# Mutating a helical minibinder against a methyltransferase domain

How can a pair of helices cover a broad patch of aliphatic and aromatic side chains while accommodating the serines and charges scattered in and around it? That is the problem posed by this site on a methyltransferase type 12 domain-containing protein from Actinomycetes. All structures and binding effects here are computational predictions, not experimental measurements.

Target sequence: MIELARQWVGEQAQFRVVDLDQPDFDIHPGSIDVVVASLVLHYVKDWTPLLHCLSESLAPGGSFVFSLHHPITGWLLSNRDDYHRVELVSETWNWDAAAVTARIYRRPLSTIFGPLREAGFSIDVVDEPRIQPSADISADDLHTINTQPLFLFIRAIRDA

Starting binder, 63 residues: MSKEEEEKLAAAITQYLAQRMMALVAEVVDKEEAEFLMKFAKELYKEKAKEVLKLILKQYRKK

A model of the two together, with the target as the first chain:
């Protein structure tokens, strides 16, 4: 992934491999205006250390914009034994002749919004977007995407 | 679904996710930063959206 990113954007950015379960971004406190994390946080079991690091890295009033697999879809994919668990939902499929296991955590809403608040974020936007018709999307796929809770987008603001 | 159809759907989802992310960030970054983030996000989203989309659509399409 990092080599592909360098091919596409060149040397306009720094690239690092970071373990989000034990985050250390080596970023001066308060030096960042915006953090963007798209379809990433559902791979992280304990959000508290990560959100603490992000909050410290952001300037007061800075934005954290992220997206997830929708928590409702995570619940529907689980065994639906106990909503209040943070639990791994794994899928294995073949992709380009290699087996890939997706290790995605589903969690109750309180373990999304609670840790955000505890890290000093306020929620500015919650968005559950639908897509516009396109020649590349069949009517059945468009219907599925636009009637099922697939993605959740959140913009959070670091408290001043 | 053929591989070609899957690739088209993944590309459409990638474009959609990038556009929605940009709608949220455009109010908090300047125009040059937004353009940089969009270019970067589109390339990263191709692999993530494809993986995630296959998981979700297989679940819903197997009902």
């Amino acid at each position: 992934m990092i080599e592909l990113a360098r091919q596409w954007v060149g040397e306009q950015a720094q690239f690092r491999v970071v373990d989000l379960d034990q985050p250390d971004f080596d970023i001066h406190p308060g030096s960042i205006d915006v953090v963007v994390a798209s379809l990433v946080l559902h791979y992280v079991k304990d959000w508290t250390p990560l959100l603490h690091c992000l909050s410290e890295s952001l300037a007061p009033g800075g934005s954290f914009v992220f997206s997830l697999h929708h928590p409702i879809t995570g619940w529907l994919l689980s065994n639906r034994d106990d909503y209040h668990r943070v639990e791994l939902v794994s899928e294995t499929w073949n992709w380009d002749a290699a087996a890939v296991t997706a290790r995605i955590y589903r969690r109750p809403l309180s373990t999304i919004f609670g840790p955000l608040r505890e890290a000093g974020f306020s929620i500015d936007v919650v968005d559950e977007p639908r897509i516009q018709p396109s020649a590349d999307i069949s009517a059945d796929d468009l219907h599925t995407i636009n009637t099922q809770p697939l993605f959740l987008f959140i913009r959070a603001i670091r408290d001043a | 679904m053929s591989k070609e159809e899957e690739e088209k759907l993944a590309a459409a989802i990638t474009q959609y996710l990038a556009q929605r992310m940009m709608a949220l960030v455009a109010e908090v970054v300047d125009k040059e930063e937004a353009e940089f983030l969009m270019k970067f996000a589109k390339e990263l989203y191709k692999e993530k959206a494809k993986e995630v989309l296959k998981l979700i659509l297989k679940q819903y399409r197997k009902k």

Mutations always refer to the binder. Each mutant is built on, and compared with, the best design so far, called the parent sequence.

## L17D+R61S

Per the model, L17D+R61S probably leaves recognition of the target intact. In the first helix, binder Leu17 lies against target Phe151 and Phe153. Asp17 gives up Phe153 but touches target Leu39 and hydrogen-bonds to target Ser38 and Ser67, which may offset the cost of burying a carboxylate. In the second helix, Ser61 forfeits the arginine's salt bridge to target Asp141. Neither mutation is kept.

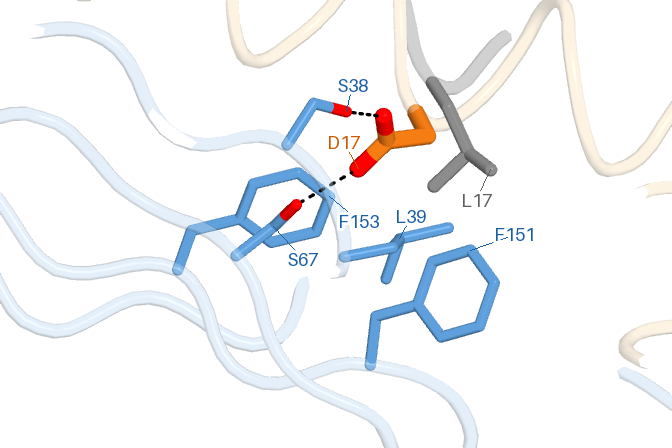
L17D near target Ser38, Ser67 and Phe151, with the old side chain gray, the new one orange and target residues blue, as in all close-ups. Here and below, any dashes link polar atoms that lie close in one sampled model; only those that persist from model to model count as bonds in the text.

## L44Y+K54H

Should L44Y+K54H be made, recognition is predicted to improve. Both positions sit in the second helix. Binder Leu44 touches target Met1, whereas Tyr44 hydrogen-bonds to the backbone of target Leu39, something leucine's side chain cannot do. Position 54 moves from target Trp95 to Trp93, and binder Glu51 gains a hydrogen bond to target His69. The new polar anchors plausibly help, though the mutations' shares are unresolved. Both enter the parent sequence.

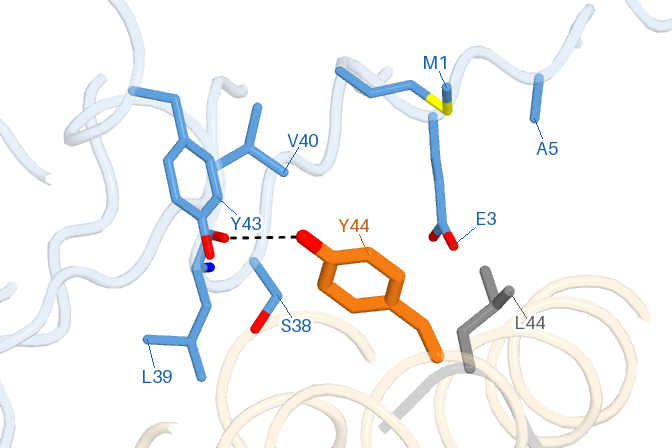
L44Y with target Met1, Ser38, Leu39 and Tyr43.

## Y16M+V25L

Carrying Y16M+V25L in its first helix, the binder is predicted to bind more strongly than the parent sequence. Binder Tyr16 rests on target Pro129, Arg130 and Ile131 and hydrogen-bonds to the Arg130 backbone. Met16 drops Arg130 but reaches target Phe151; a flexible, nonpolar chain may fit this surface better than a rigid ring. Leu25, like valine, contacts target Val65. Both mutations are carried forward.

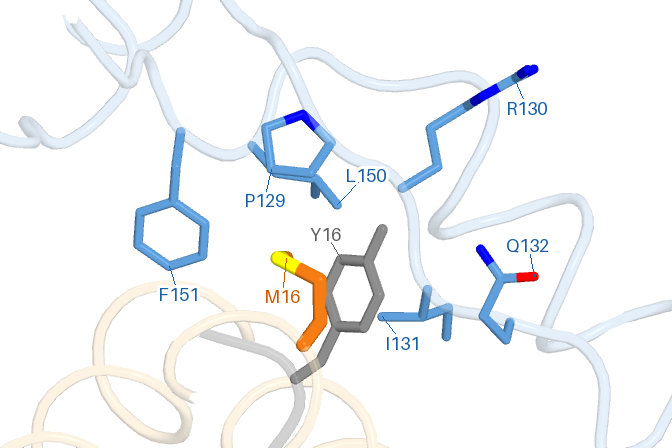
Y16M with target Pro129, Arg130, Ile131 and Phe151.

## L17A+E27N

When L17A+E27N is introduced, predicted binding declines. Binder Ala17 retains target Phe151 but falls short of Leu39 and Phe153, and unlike aspartate it offers no hydrogen bonds in exchange. In the loop between the helices, neutral Asn27 loses the glutamate's salt bridge to target Arg155. Either loss could be responsible, and the parent sequence stands.

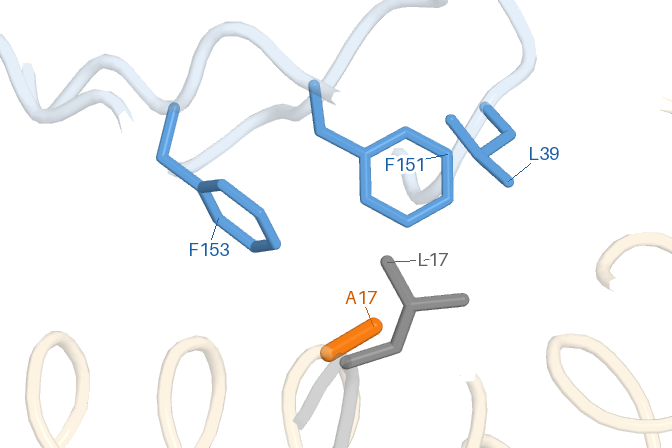
L17A with target Leu39, Phe151 and Phe153.

## M16Y+H54K

The modelled effect of M16Y+H54K on target engagement is a large reduction. Both mutations restore starting residues. Binder Tyr16 regains target Arg130 at the expense of Phe151, without recovering its backbone hydrogen bond, while Lys54 touches target Trp95 as well as Trp93. At least one of Met16 and His54 therefore seems to matter, and both stay.

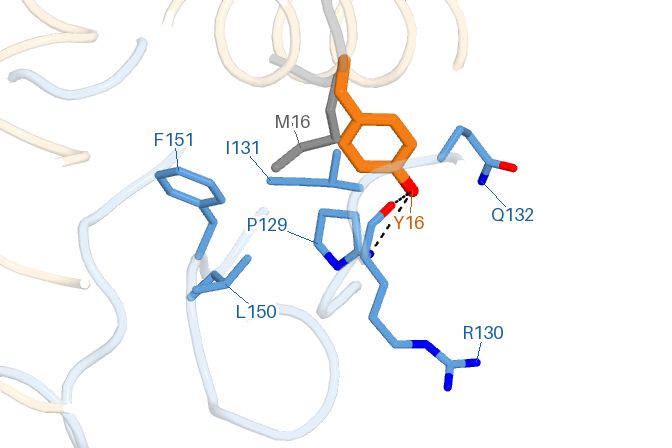
M16Y with target Pro129, Arg130, Ile131 and Phe151.

## K8W+E51D

According to the model, K8W+E51D probably impairs recognition severely. Binder Trp8, in the first helix, meets target Asp136 as lysine does, but without a complementary charge. Binder Glu51 hydrogen-bonds to target His69 and lies along Trp93 and Ala102; Asp51 keeps only Trp93. The shorter acid apparently cannot reach the histidine, although the tryptophan may share the blame. The mutant is discarded.

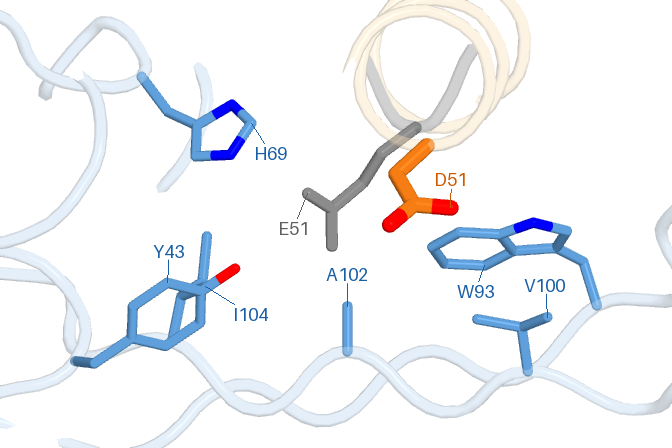
E51D with target His69, Trp93 and Ala102.

## E27D+V52M

With E27D+V52M, recognition is expected to improve. Binder Asp27 preserves the salt bridge to target Arg155 with less side-chain packing. In the second helix, Val52 touches target His69 and Phe151, and Met52 extends to Thr73 and Leu150 as well. Fuller occupation of this hollow is a plausible explanation, though methionine is not tested alone. This mutant becomes the parent sequence.

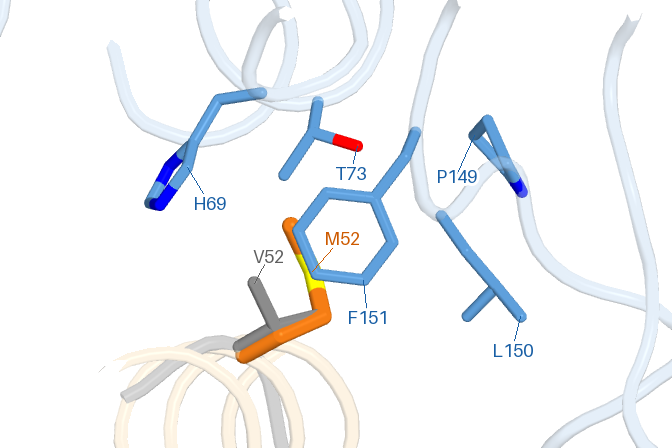
V52M with target His69, Thr73, Leu150 and Phe151.

## K50Q+E51L

Bearing K50Q+E51L, the binder is predicted to be weaker than the parent sequence. Binder Gln50 stays against target Trp95. Leu51 retains glutamate's packing and adds target Glu91, but cannot hydrogen-bond to His69. Aspartate also lacks that bond, suggesting that position 51 needs both reach and a polar tip. Neither mutation is adopted.

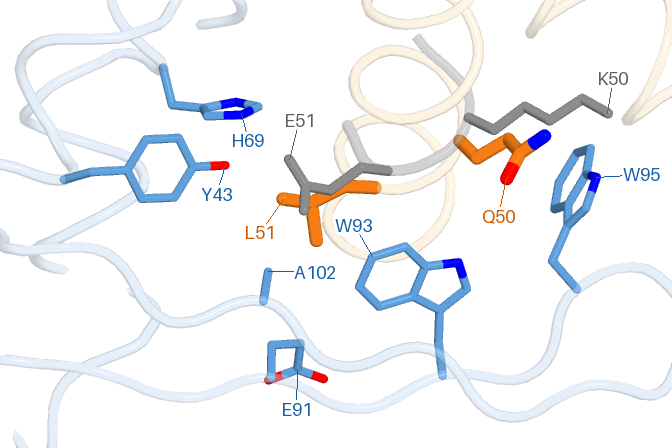
E51L and K50Q with target His69, Glu91, Trp93 and Trp95.

## V28I+L37V

When V28I+L37V enters the parent sequence, computed binding holds steady. In the binder's loop, Ile28 keeps valine's contact with target Val34 and loses Ser63. Position 37, in the second helix, only grazes target Val36 with either side chain. These conservative swaps seem to disturb little, and they are not retained.

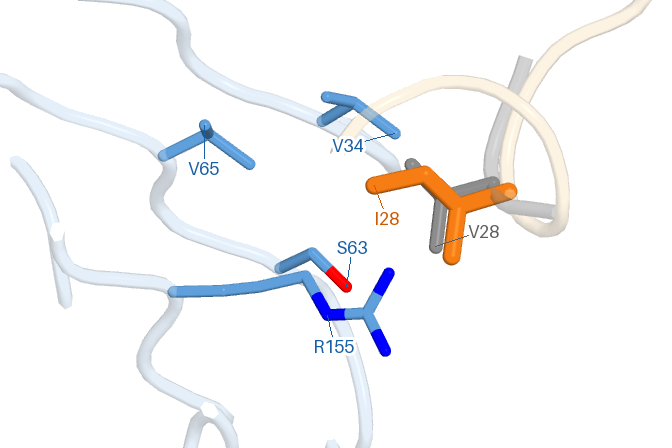
V28I with target Val34, Ser63, Val65 and Arg155.

## I13A+L17H

Predicted target engagement with I13A+L17H is comparable to that of the parent sequence. In the first helix, binder Ala13 holds target Ile131 but loses isoleucine's contact with Phe151. His17 preserves leucine's packing against target Leu39, Phe151 and Phe153 and adds a hydrogen bond to Ser67. As with aspartate, a nearby serine seems to make polarity tolerable here. The parent sequence is unchanged.

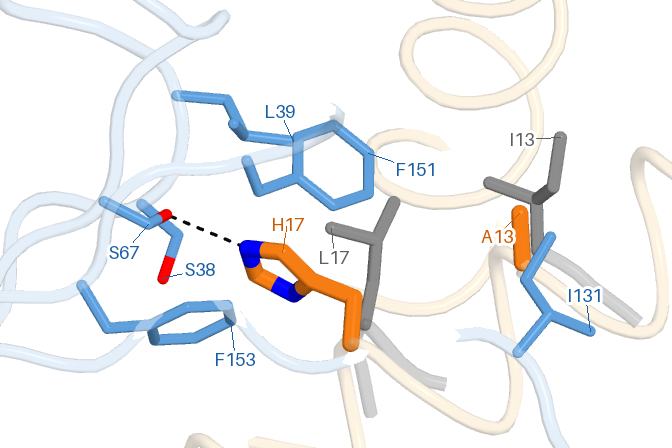
L17H and I13A with target Ser67, Ile131, Phe151 and Phe153.

## Y45I+L55R

Per the model, Y45I+L55R probably impairs recognition. Both lie in the second helix. Binder Tyr45 hydrogen-bonds to target Ser38 and touches Leu39; Ile45 merely rests against the serine. Arg55 keeps leucine's contact with target Leu77 but trades Glu91 for Ile104, placing a charge among nonpolar groups with no salt bridge. Either change could be costly, and both are dropped.

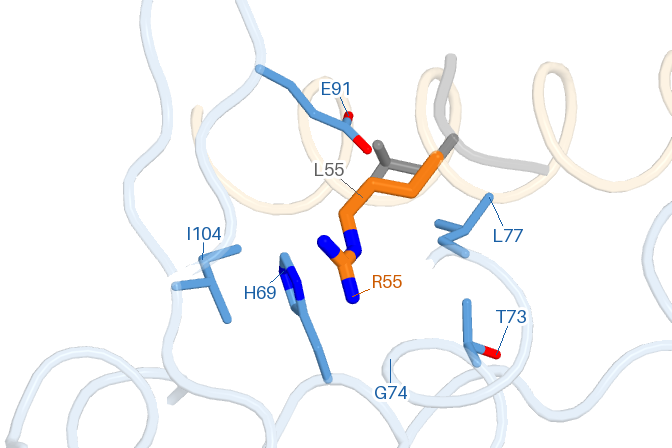
L55R with target Leu77, Glu91 and Ile104.

## E7R+K50Q

Should E7R+K50Q be made, recognition is expected to continue essentially unaltered. Binder Glu7, in the first helix, has no stable partner. Arg7 forms a salt bridge to target Asp96, but binder Lys3 loses its own, so one cation apparently replaces another. Gln50 again touches target Trp95, and its tolerance here points to E51L as the liability in K50Q+E51L. The parent sequence stands.

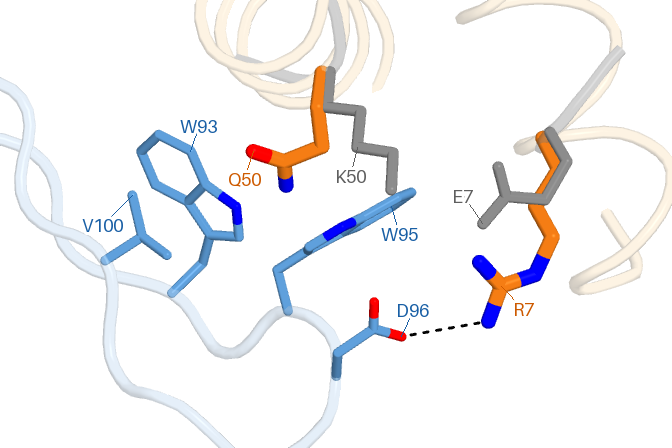
K50Q and E7R with target Trp95 and Asp96.

## L25V+F36L

Carrying L25V+F36L, the binder is predicted to bind about as well as the parent sequence. Binder Val25 keeps target Val65 but loses Val36. In the second helix, Leu36 lets go of target Val9, which phenylalanine reaches. Both contacts appear dispensable, hinting that Met16 supplies most of the gain in Y16M+V25L. Neither mutation is kept.

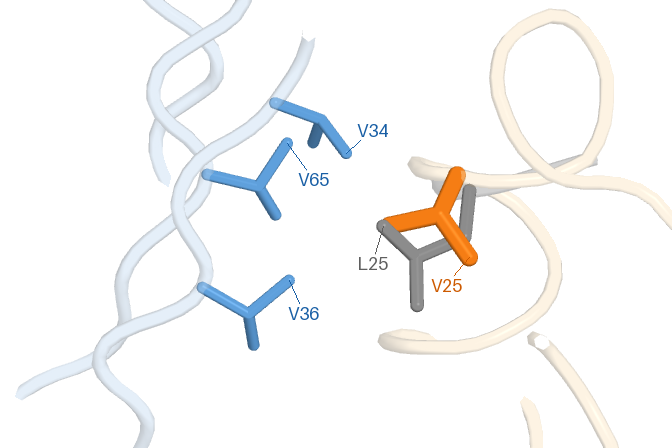
L25V with target Val34, Val36 and Val65.

## L25N+V29A

When L25N+V29A is introduced, predicted binding declines sharply. Binder Asn25 touches target Val65 but not Val36, and Ala29 in the loop no longer reaches target Val34. Since Val25 also loses Val36 without evident harm, the likelier causes are a polar amide against nonpolar strands, the trimmed loop residue, or both. The mutant is set aside.

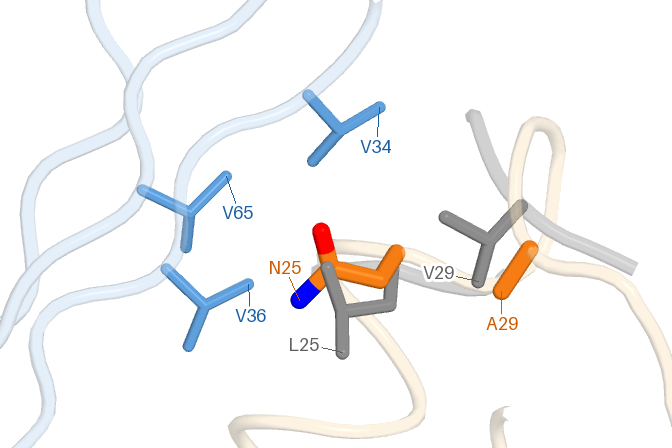
L25N and V29A with target Val34, Val36 and Val65.

## L25I+V28Q

The computed effect of L25I+V28Q is reduced target engagement. Binder Ile25 keeps leucine's partners, target Val36 and Val65. Gln28 stays on target Val34 and gains a hydrogen bond to Ser63, but binder Asp27 loses its salt bridge to target Arg155 and binder Val29 leaves Val34. The new bond may come at the price of unseating the loop. The parent sequence is retained.

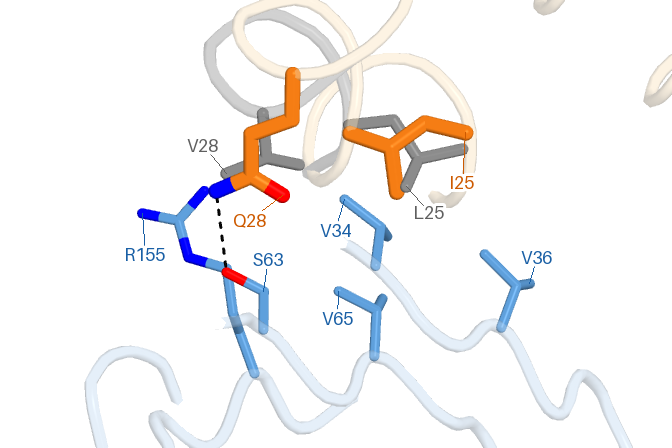
L25I and V28Q with target Val34, Val36, Ser63 and Arg155.

## L25I+D27V

In the model, L25I+D27V probably impairs recognition severely. The mutant cannot be placed on the target with confidence, so its contacts are unknown. Binder Val27 lacks the charge to pair with target Arg155, echoing the loss with Asn27. However, both mutants containing Ile25 also fare poorly, so isoleucine may contribute. Neither mutation is carried forward.

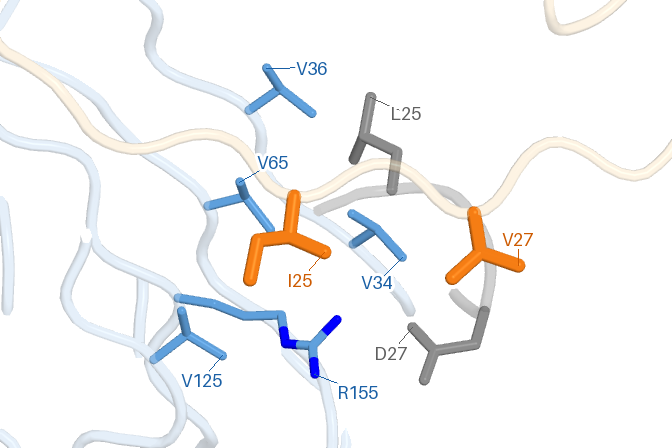
L25I and D27V laid onto the parent sequence's pose, with target Val36, Val65 and Arg155.

## E5D+A12L

With E5D+A12L in the first helix, recognition is predicted to remain about the same. Binder Asp5, like glutamate, sits near the like charge of target Asp141. Leu12 adds target Ser134 and Ile137 to alanine's contact with Ile131, while binder Leu9 loses target Asp141. The contacts do not explain why the extra packing brings no net gain. The parent sequence stays.

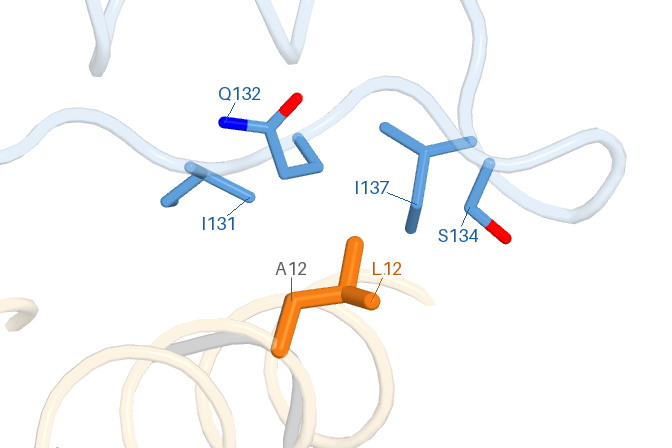
A12L with target Ile131, Ser134 and Ile137.

## The final design

The best design carries Y16M+V25L+E27D+L44Y+V52M+K54H. It is predicted to bind far better than the start, and its interface is modelled with confidence.

Final binder: MSKEEEEKLAAAITQMLAQRMMALLADVVDKEEAEFLMKFAKEYYKEKAKEMLHLILKQYRKK

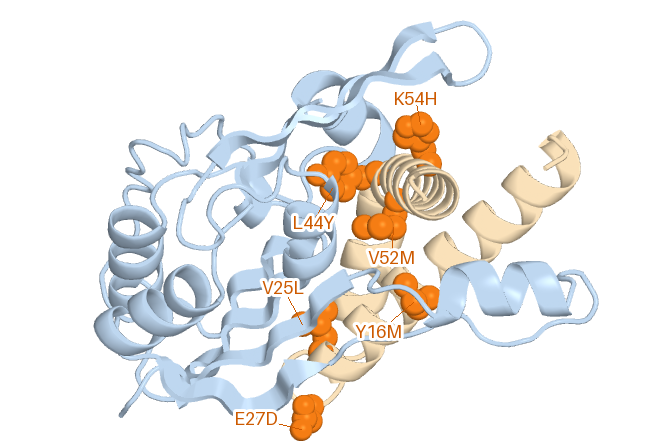
The whole final complex, with the target pale blue, the binder pale orange and side chains that differ from the start as orange spheres.

## What this target wants

The predictions favor nonpolar coverage of the target's strands and adjoining loops, though paired mutations leave individual credit uncertain. Binder Met16 and Met52 both reach target Phe151, while binder Met21 and Leu24, never varied, cover target Val65 and Phe153. Binder position 25 accepts leucine or valine, and the loop suits valine or isoleucine at 28 and valine at 29. Position 17 takes leucine, or a polar residue able to bond with target Ser67.

The favored polar anchors are an acid at binder position 27 for target Arg155, glutamate at 51 for target His69, and tyrosines at 44 and 45 for the target's Leu39 backbone and Ser38. Binder His54 against target Trp93, Leu55 against target Leu77, and the unvaried Arg20 bridging to target Asp127 are also worth preserving.

The predictions disfavor mutants that remove the charge at binder position 27, shorten or replace Glu51, put amides at 25 or 28, trim 17 or 29 to alanine, or restore Tyr16 and Lys54 together. Additional contacts alone are a poor guide: a new hydrogen bond or salt bridge seems to offer little when it displaces an existing one.